The target was the protein component of ribonuclease P from Rhodocyclales, part of the enzyme that trims the 5′ ends of precursor tRNAs. The site lay where a helix met the edge of a β-sheet, with aromatic and aliphatic side chains bordered by arginines and lysines.

Target sequence: MSRVHQAEQAAVVSYAYPRTYRLCKTDDYSSVFAFRKAIRGRYFMLHYRPNGGSSARFGAVIAKRLAKRAVQRNLLKRLGRETFRLRRDDLPGCDLILRLNASVKGASKAQLREDIVTLLQRLPR

The starting design was a 66-residue minibinder: NKPPEEMNIAELEQARHEAMEQIFAEFDEESRRTGGAVELEVHSEEYSAALALYNRAIAVLKRKQQ

Here is the predicted structure of the unmutated complex.
Amino acid sequence: MSRVHQAEQAAVVSYAYPRTYRLCKTDDYSSVFAFRKAIRGRYFMLHYRPNGGSSARFGAVIAKRLAKRAVQRNLLKRLGRETFRLRRDDLPGCDLILRLNASVKGASKAQLREDIVTLLQRLPR
Amino acid sequence: NKPPEEMNIAELEQARHEAMEQIFAEFDEESRRTGGAVELEVHSEEYSAALALYNRAIAVLKRKQQ
Repeated sequence: MSRVHQAEQAAVVSYAYPRTYRLCKTDDYSSVFAFRKAIRGRYFMLHYRPNGGSSARFGAVIAKRLAKRAVQRNLLKRLGRETFRLRRDDLPGCDLILRLNASVKGASKAQLREDIVTLLQRLPR
Repeated sequence: NKPPEEMNIAELEQARHEAMEQIFAEFDEESRRTGGAVELEVHSEEYSAALALYNRAIAVLKRKQQ
């Protein structure tokens, strides 16, 4: 009794980033870009494609020309994934790519997070 | 100038990156006009087709695993 119920309950509350919520395949990225729709933010652009399902999937693209240091690119990717993960229950069934579209020089982590939040809220329903 | 069948994986990945950058440039240009939602015109299909070509070529080479 307790063994099974505890494991199932613990799994339900997880905000993990499992494969079902990740864009992992290059064809998936290509299919989003080929849909040719995006929303422009201050720092990011959110590319999207409805996927016919009930849950969103997420990936990020951070060009070296806009973020030269690998640690900065990894921080931006992590910020995108964390923001997505915490809000994915409120998102439509879309495949999403967050792409850096402007220099982040002088931007705080809070400003970057707010830009991502706003983009996710603007997704069409 | 080299055809994709003569490229190694690194060359194919660079060509794919360049095709993606062209698609991004089109989004960036259109987004400056709108400030909001962006929908691209048909001409970006050429870069989308190139991405598919490079992705297939890379997948074939990785499966061979020389």

Every structure and outcome here was computed, and none has been tested at the bench.

The first candidate carried V38K, in a binder loop. V38 had no assignable contacts, because the starting design could not be placed reliably on the target. In predicted binding, this candidate far outperformed the start and became the running best. K38 made a backbone-to-backbone hydrogen bond with target R40 and lay against target R122. Valine could offer the same backbone, and lysine beside arginine is electrostatically awkward, so the contacts did not fully explain the gain.

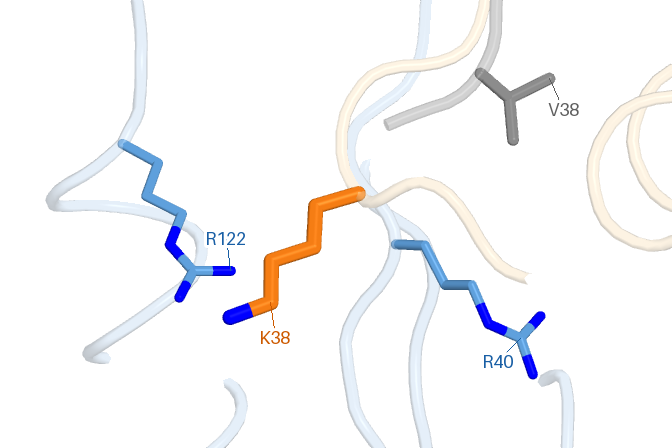
V38K near target R40 and R122, with the old binder overlaid on the new pose, the old side chain gray, the new one orange and target residues blue. Only one of the repeated predictions is pictured each time, with dashes for its possible hydrogen bonds; the text goes by what most predictions agree on, which may be fewer bonds.

Next came S48D, in the binder's second helix, where serine rested against target F33 and A34. Once it was introduced, the modelled interaction weakened sharply, leaving no dependable pose. A carboxylate may have been hard to accommodate beside those nonpolar groups in this version of the interface.

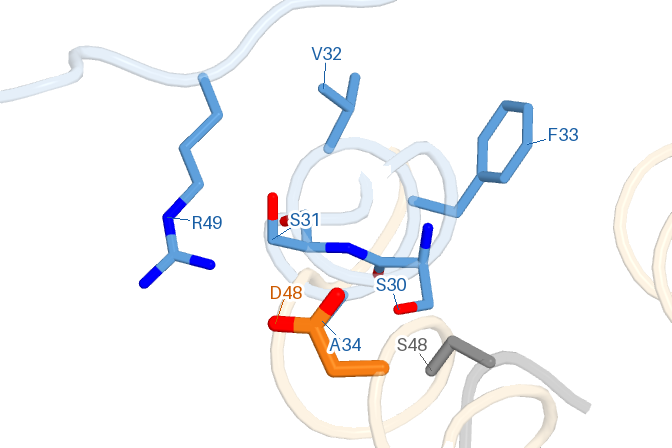
S48D overlaid on the earlier pose, near target F33 and A34.

S44D changed a loop serine that only grazed target R36. Under this swap, predicted binding was much worse, and the placement became uncertain. An acid near arginine looked reasonable, and so slight a contact did not explain the loss.

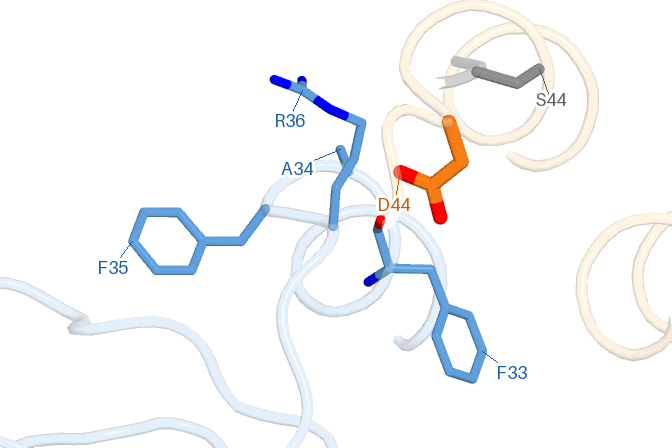
S44D overlaid on the earlier pose, near target F35 and R36.

K38E and V42Y came together. K38 touched target R40 and R122, while loop residue V42 leaned on target R36 and hydrogen-bonded to it through the backbone. On this prediction, the pair would make binding far weaker. No clear pose emerged, and either swap could have been responsible.

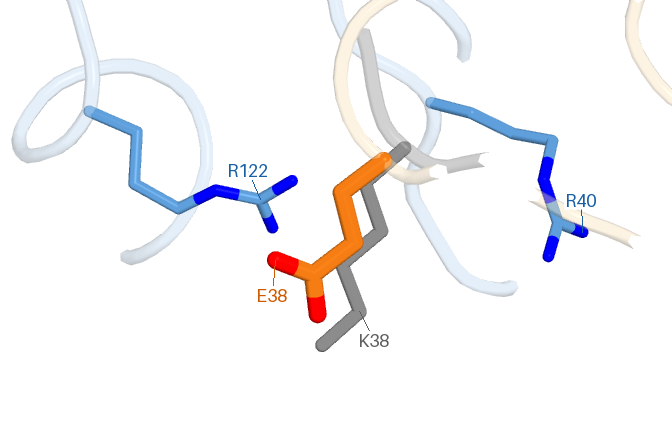
K38E with target R40 and R122.

Another candidate combined S48D with Y54F, both in the second helix. S48 touched target F33 and A34, whereas Y54 had no consistent partner. Its computed binding was far stronger than that of the running best, and both swaps were carried forward with V38K. D48 formed a salt bridge with target R36, and F54 settled against target Y29, S30 and F33. Binder F24 gained contacts with target H47 and R99, and binder A37 with target R40, while binder V42 and L51 stopped packing against target R36 and S30, respectively.

Since S48D alone had done badly, Y54F made the difference in its presence, plausibly because a ring without a hydroxyl was easier to bury. Whether D48 itself helped remained unknown.

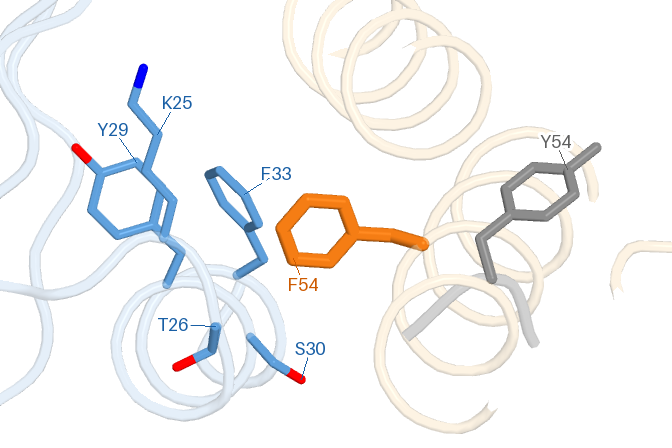
Y54F near target Y29, S30 and F33, with the old binder overlaid on the new pose.

G36E replaced a loop glycine whose backbone hydrogen-bonded to target R40. This candidate fell far short of the running best in predicted binding and had no settled pose. The loop may have needed a backbone shape that glycine adopts most easily.

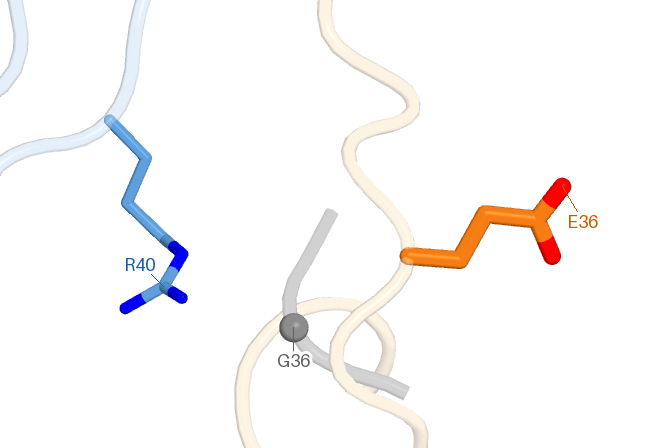
G36E overlaid on the earlier pose, beside target R40.

K38E was then paired with L40I. K38 bonded to the backbone of target R40, sat near its positive charge and touched target R122. L40, in the binder's strand, paired with the backbone of target A38 and touched target M45. With both swaps in, the modelled interaction persisted essentially unaltered, and neither was kept. Both backbone bonds survived and E38 gained a salt bridge to target R122, but packing against target M45 was lost, as was that of binder H43 against target R36. The backbone pairing seemed to matter more than these side-chain details.

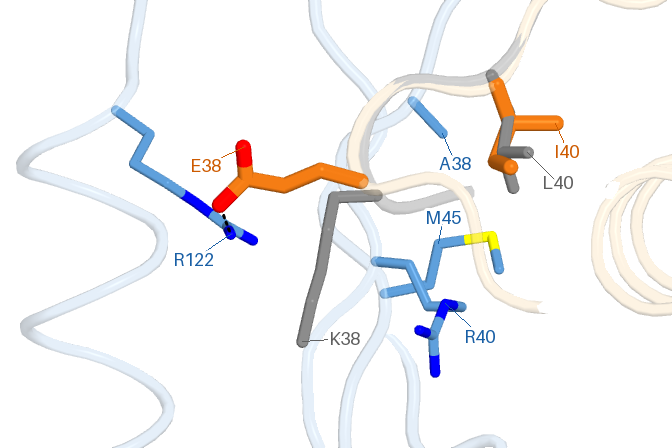
K38E and L40I with target A38, R40, M45 and R122.

K62R altered a second-helix lysine that formed a salt bridge with target D27. Predicted binding was practically unaffected, so lysine stayed. Arginine made the same bridge, suggesting that either positive group would serve.

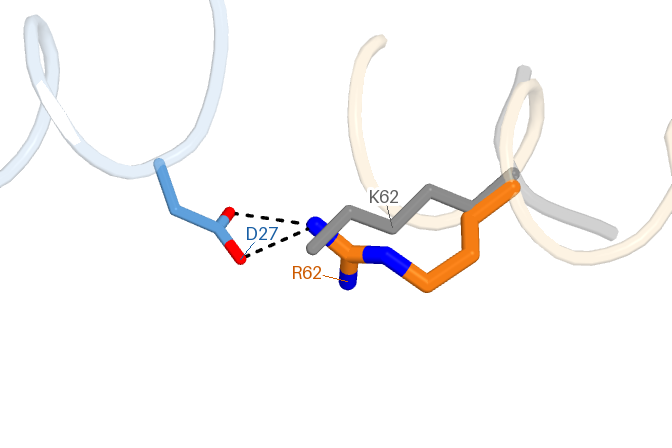
K62R with target D27.

Y47H replaced a second-helix tyrosine that hydrogen-bonded to the backbone of target F33 and lay against target R36. By this calculation, binding would be much weaker, with no trustworthy pose. Histidine was probably too short to supply both contacts.

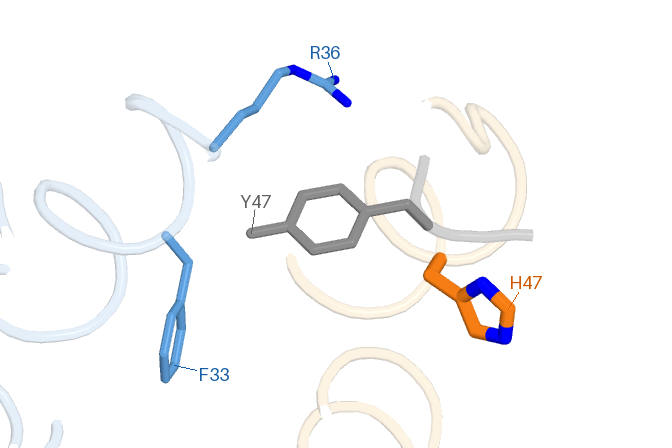
Y47H overlaid on the earlier pose, with target F33 and R36.

M20Q arrived with H43K. M20, in the first helix, nestled among target Y29, F33 and V61, and loop residue H43 touched target R36. This variant's predicted binding was far below that of the running best, and its position was unresolved. An amide in a greasy patch or a positive charge beside arginine could each have been costly.

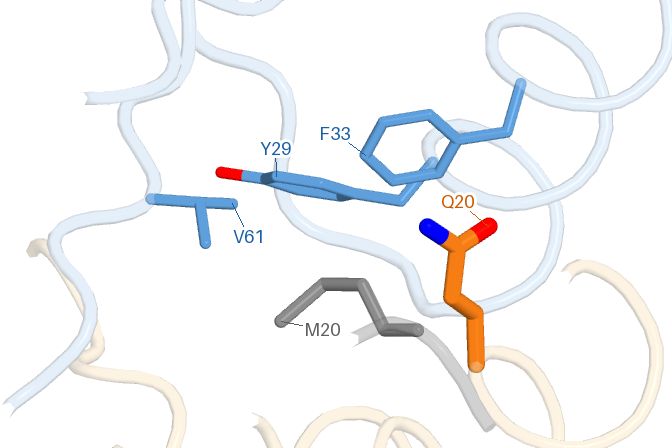
M20Q with target Y29, F33 and V61.

The next candidate carried D28N and K38E. D28, in the first helix, made salt bridges with target R65 and R99, while K38 adjoined target R40 and R122. It was predicted to underperform the running best by a wide margin and could not be placed reliably. As K38E had been tolerated alongside L40I, suspicion fell on removing the charge of D28.

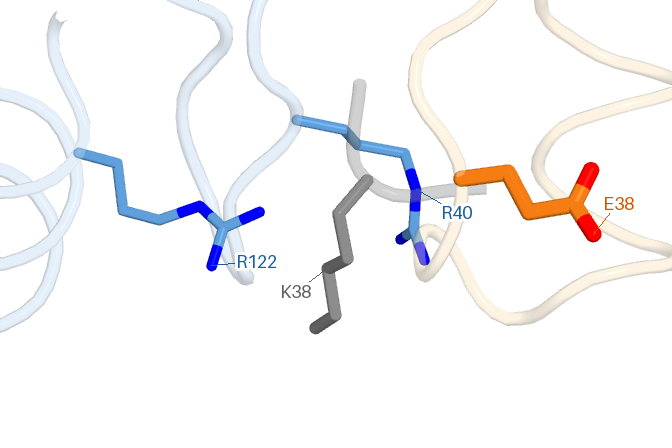
K38E overlaid on the earlier pose, with target R40 and R122.

N1Q, at a terminus with no lasting target contact, was also tried with K38E, at the lysine beside target R40 and R122. Once they were introduced, the computed interaction held about level, and the running best stood. Q1 remained free, while E38 kept the backbone bond and bridged to target R122, apparently for little net benefit.

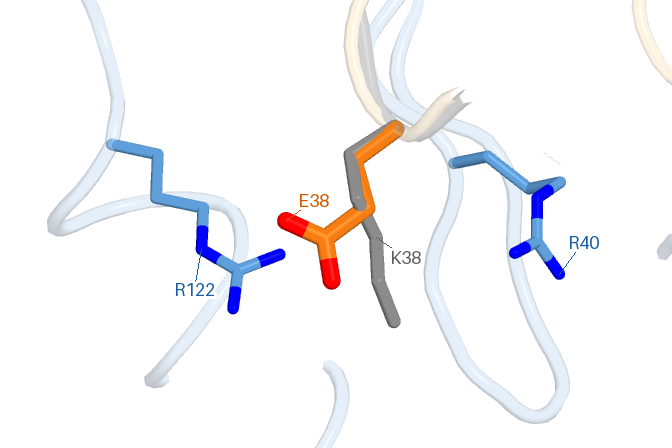
K38E beside target R40 and R122.

M20V and S31N both changed the first helix, where M20 touched target Y29, F33 and V61 and binder S31 hydrogen-bonded to target R40. Under these swaps, expected binding was far worse, without a credible pose. Valine may have underfilled the patch, or asparagine may have spoiled the hydrogen bond; the two effects could not be separated.

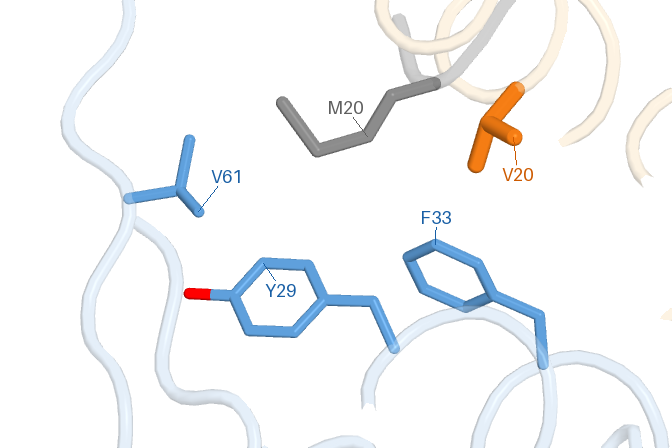
M20V overlaid on the earlier pose, with target Y29, F33 and V61.

L40I was then made alone, at the leucine contacting target A38 and M45. On this prediction, binding would be little different, and leucine was retained. I40 preserved the backbone pairing but no longer touched target M45. Binder M20 lost target V61 and binder F24 its hydrogen bond to target R99, while K38 moved clear of the charge on target R40, perhaps compensating.

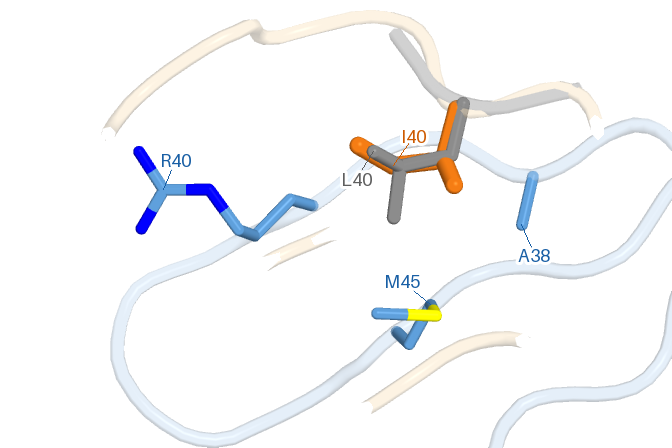
L40I with target A38, R40 and M45.

E39S accompanied Y47H. Strand residue E39 formed a salt bridge with target R122, and Y47 engaged target F33 and R36. Modelled binding for this variant was far weaker than for the running best, with no definite pose. Y47H had done as much alone, so the worth of the E39 bridge stayed open.

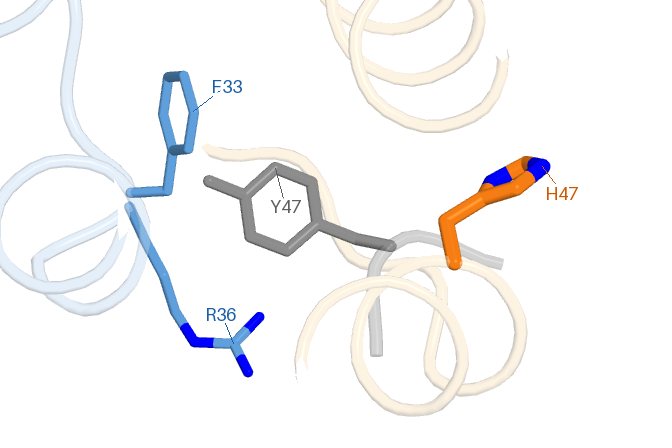
Y47H overlaid on the earlier pose, near target F33 and R36.

D28L and L40F replaced the aspartate bridging target R65 and R99 and the leucine beside target A38 and M45. The candidate trailed the running best badly in predicted binding and lacked a reliable placement. Losing the acid again looked costly, although the larger ring could also have crowded the strand.

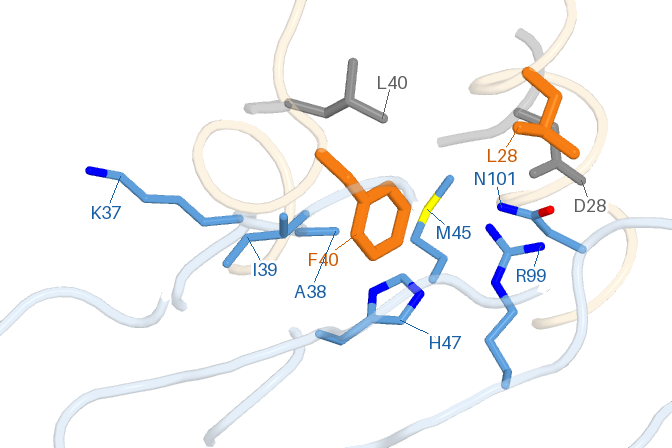
D28L and L40F overlaid on the earlier pose, near target A38, M45, H47 and R99.

K38E by itself reversed the charge next to target R40 and R122. The modelled interaction remained about as strong, so K38 stayed. E38 kept the backbone bond and bridged to target R122, while binder H43 lost its contact with target R36. This implicated D28N in the earlier paired loss and, less securely because the background differed, V42Y in the other.

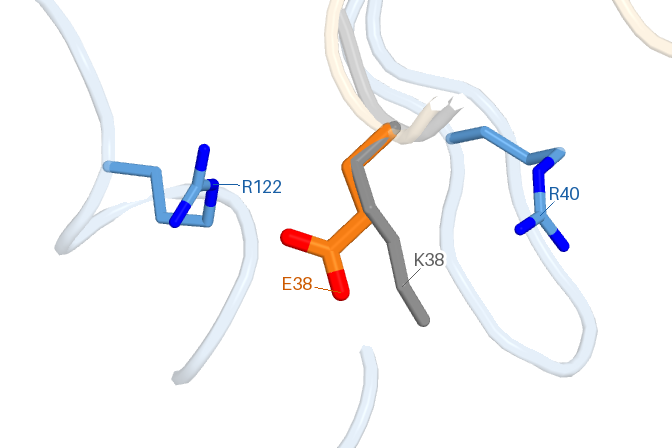
K38E next to target R40 and R122.

H43Y enlarged the loop residue resting on target R36. Under this swap, computed binding was much worse and the pose ill defined. Other candidates had shed that contact harmlessly, so the trouble probably lay in accommodating tyrosine.

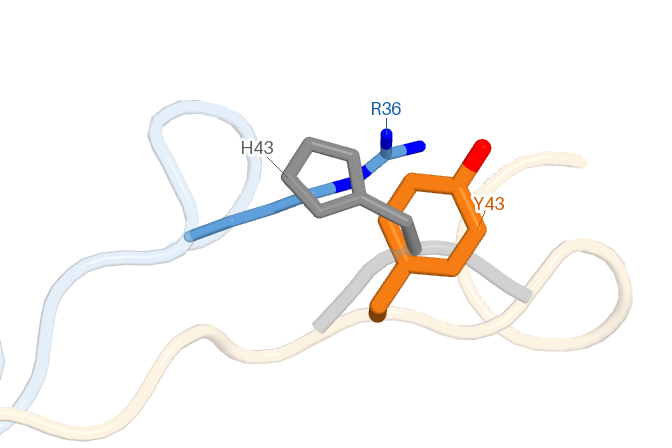
H43Y with target R36.

I23M changed a first-helix isoleucine lying against target F33. The prediction left binding much the same, and the swap was not adopted. Methionine touched the same ring, suggesting some latitude in hydrophobic shape. Binder H43 slipped off target R36, and K38 no longer sat near the charge of target R40.

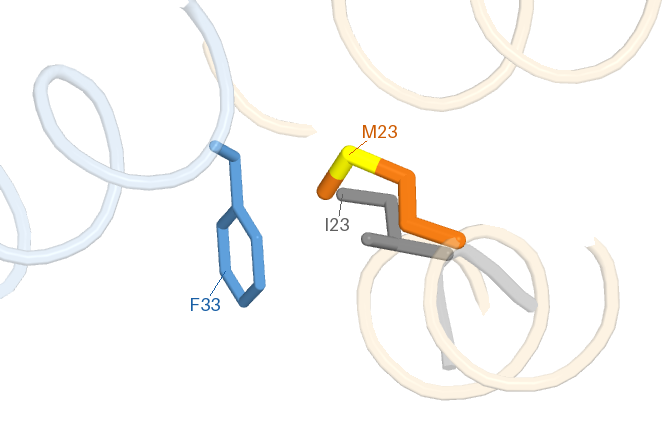
I23M with target F33.

The best design overall carried V38K, S48D and Y54F, with a confidently modelled interface and far better predicted binding than the start.

Its sequence was: NKPPEEMNIAELEQARHEAMEQIFAEFDEESRRTGGAKELEVHSEEYDAALALFNRAIAVLKRKQQ

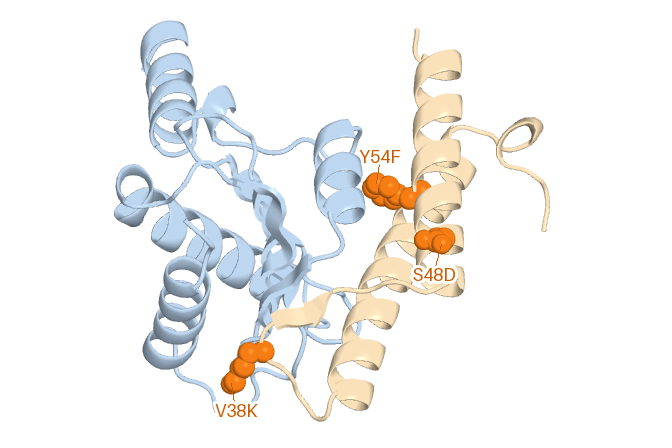
The whole final complex, with the target pale blue, the binder pale orange and side chains that differ from the start as orange spheres.

For this target, the predictions favored a hydrophobic cover over target Y29, F33 and V61, supplied by binder M20, I23, F24, L51 and F54, with binder F27 against the neighbouring sheet. Phenylalanine was preferred to tyrosine at 54, at least alongside D48, and position 23 accepted methionine. They also favored backbone pairing of binder positions 38, 40 and 42 with target R40, A38 and R36. Position 38 took lysine or glutamate, suggesting that a long polar side chain mattered more than its charge, and 40 took leucine or isoleucine.

Around that core, the favored binder had an acid at 28 facing target R65 and R99, tyrosine at 47, glycine at 36, and lysine or arginine at 62 facing target D27. The predictions argued against neutralizing D28, shortening Y47 to histidine, putting glutamate at 36, tyrosine at 43 or aspartate at 44, and introducing D48 without F54. Smaller or polar residues at 20 and aromatic ones at 40 or 42 also looked risky, though that evidence came only from paired swaps.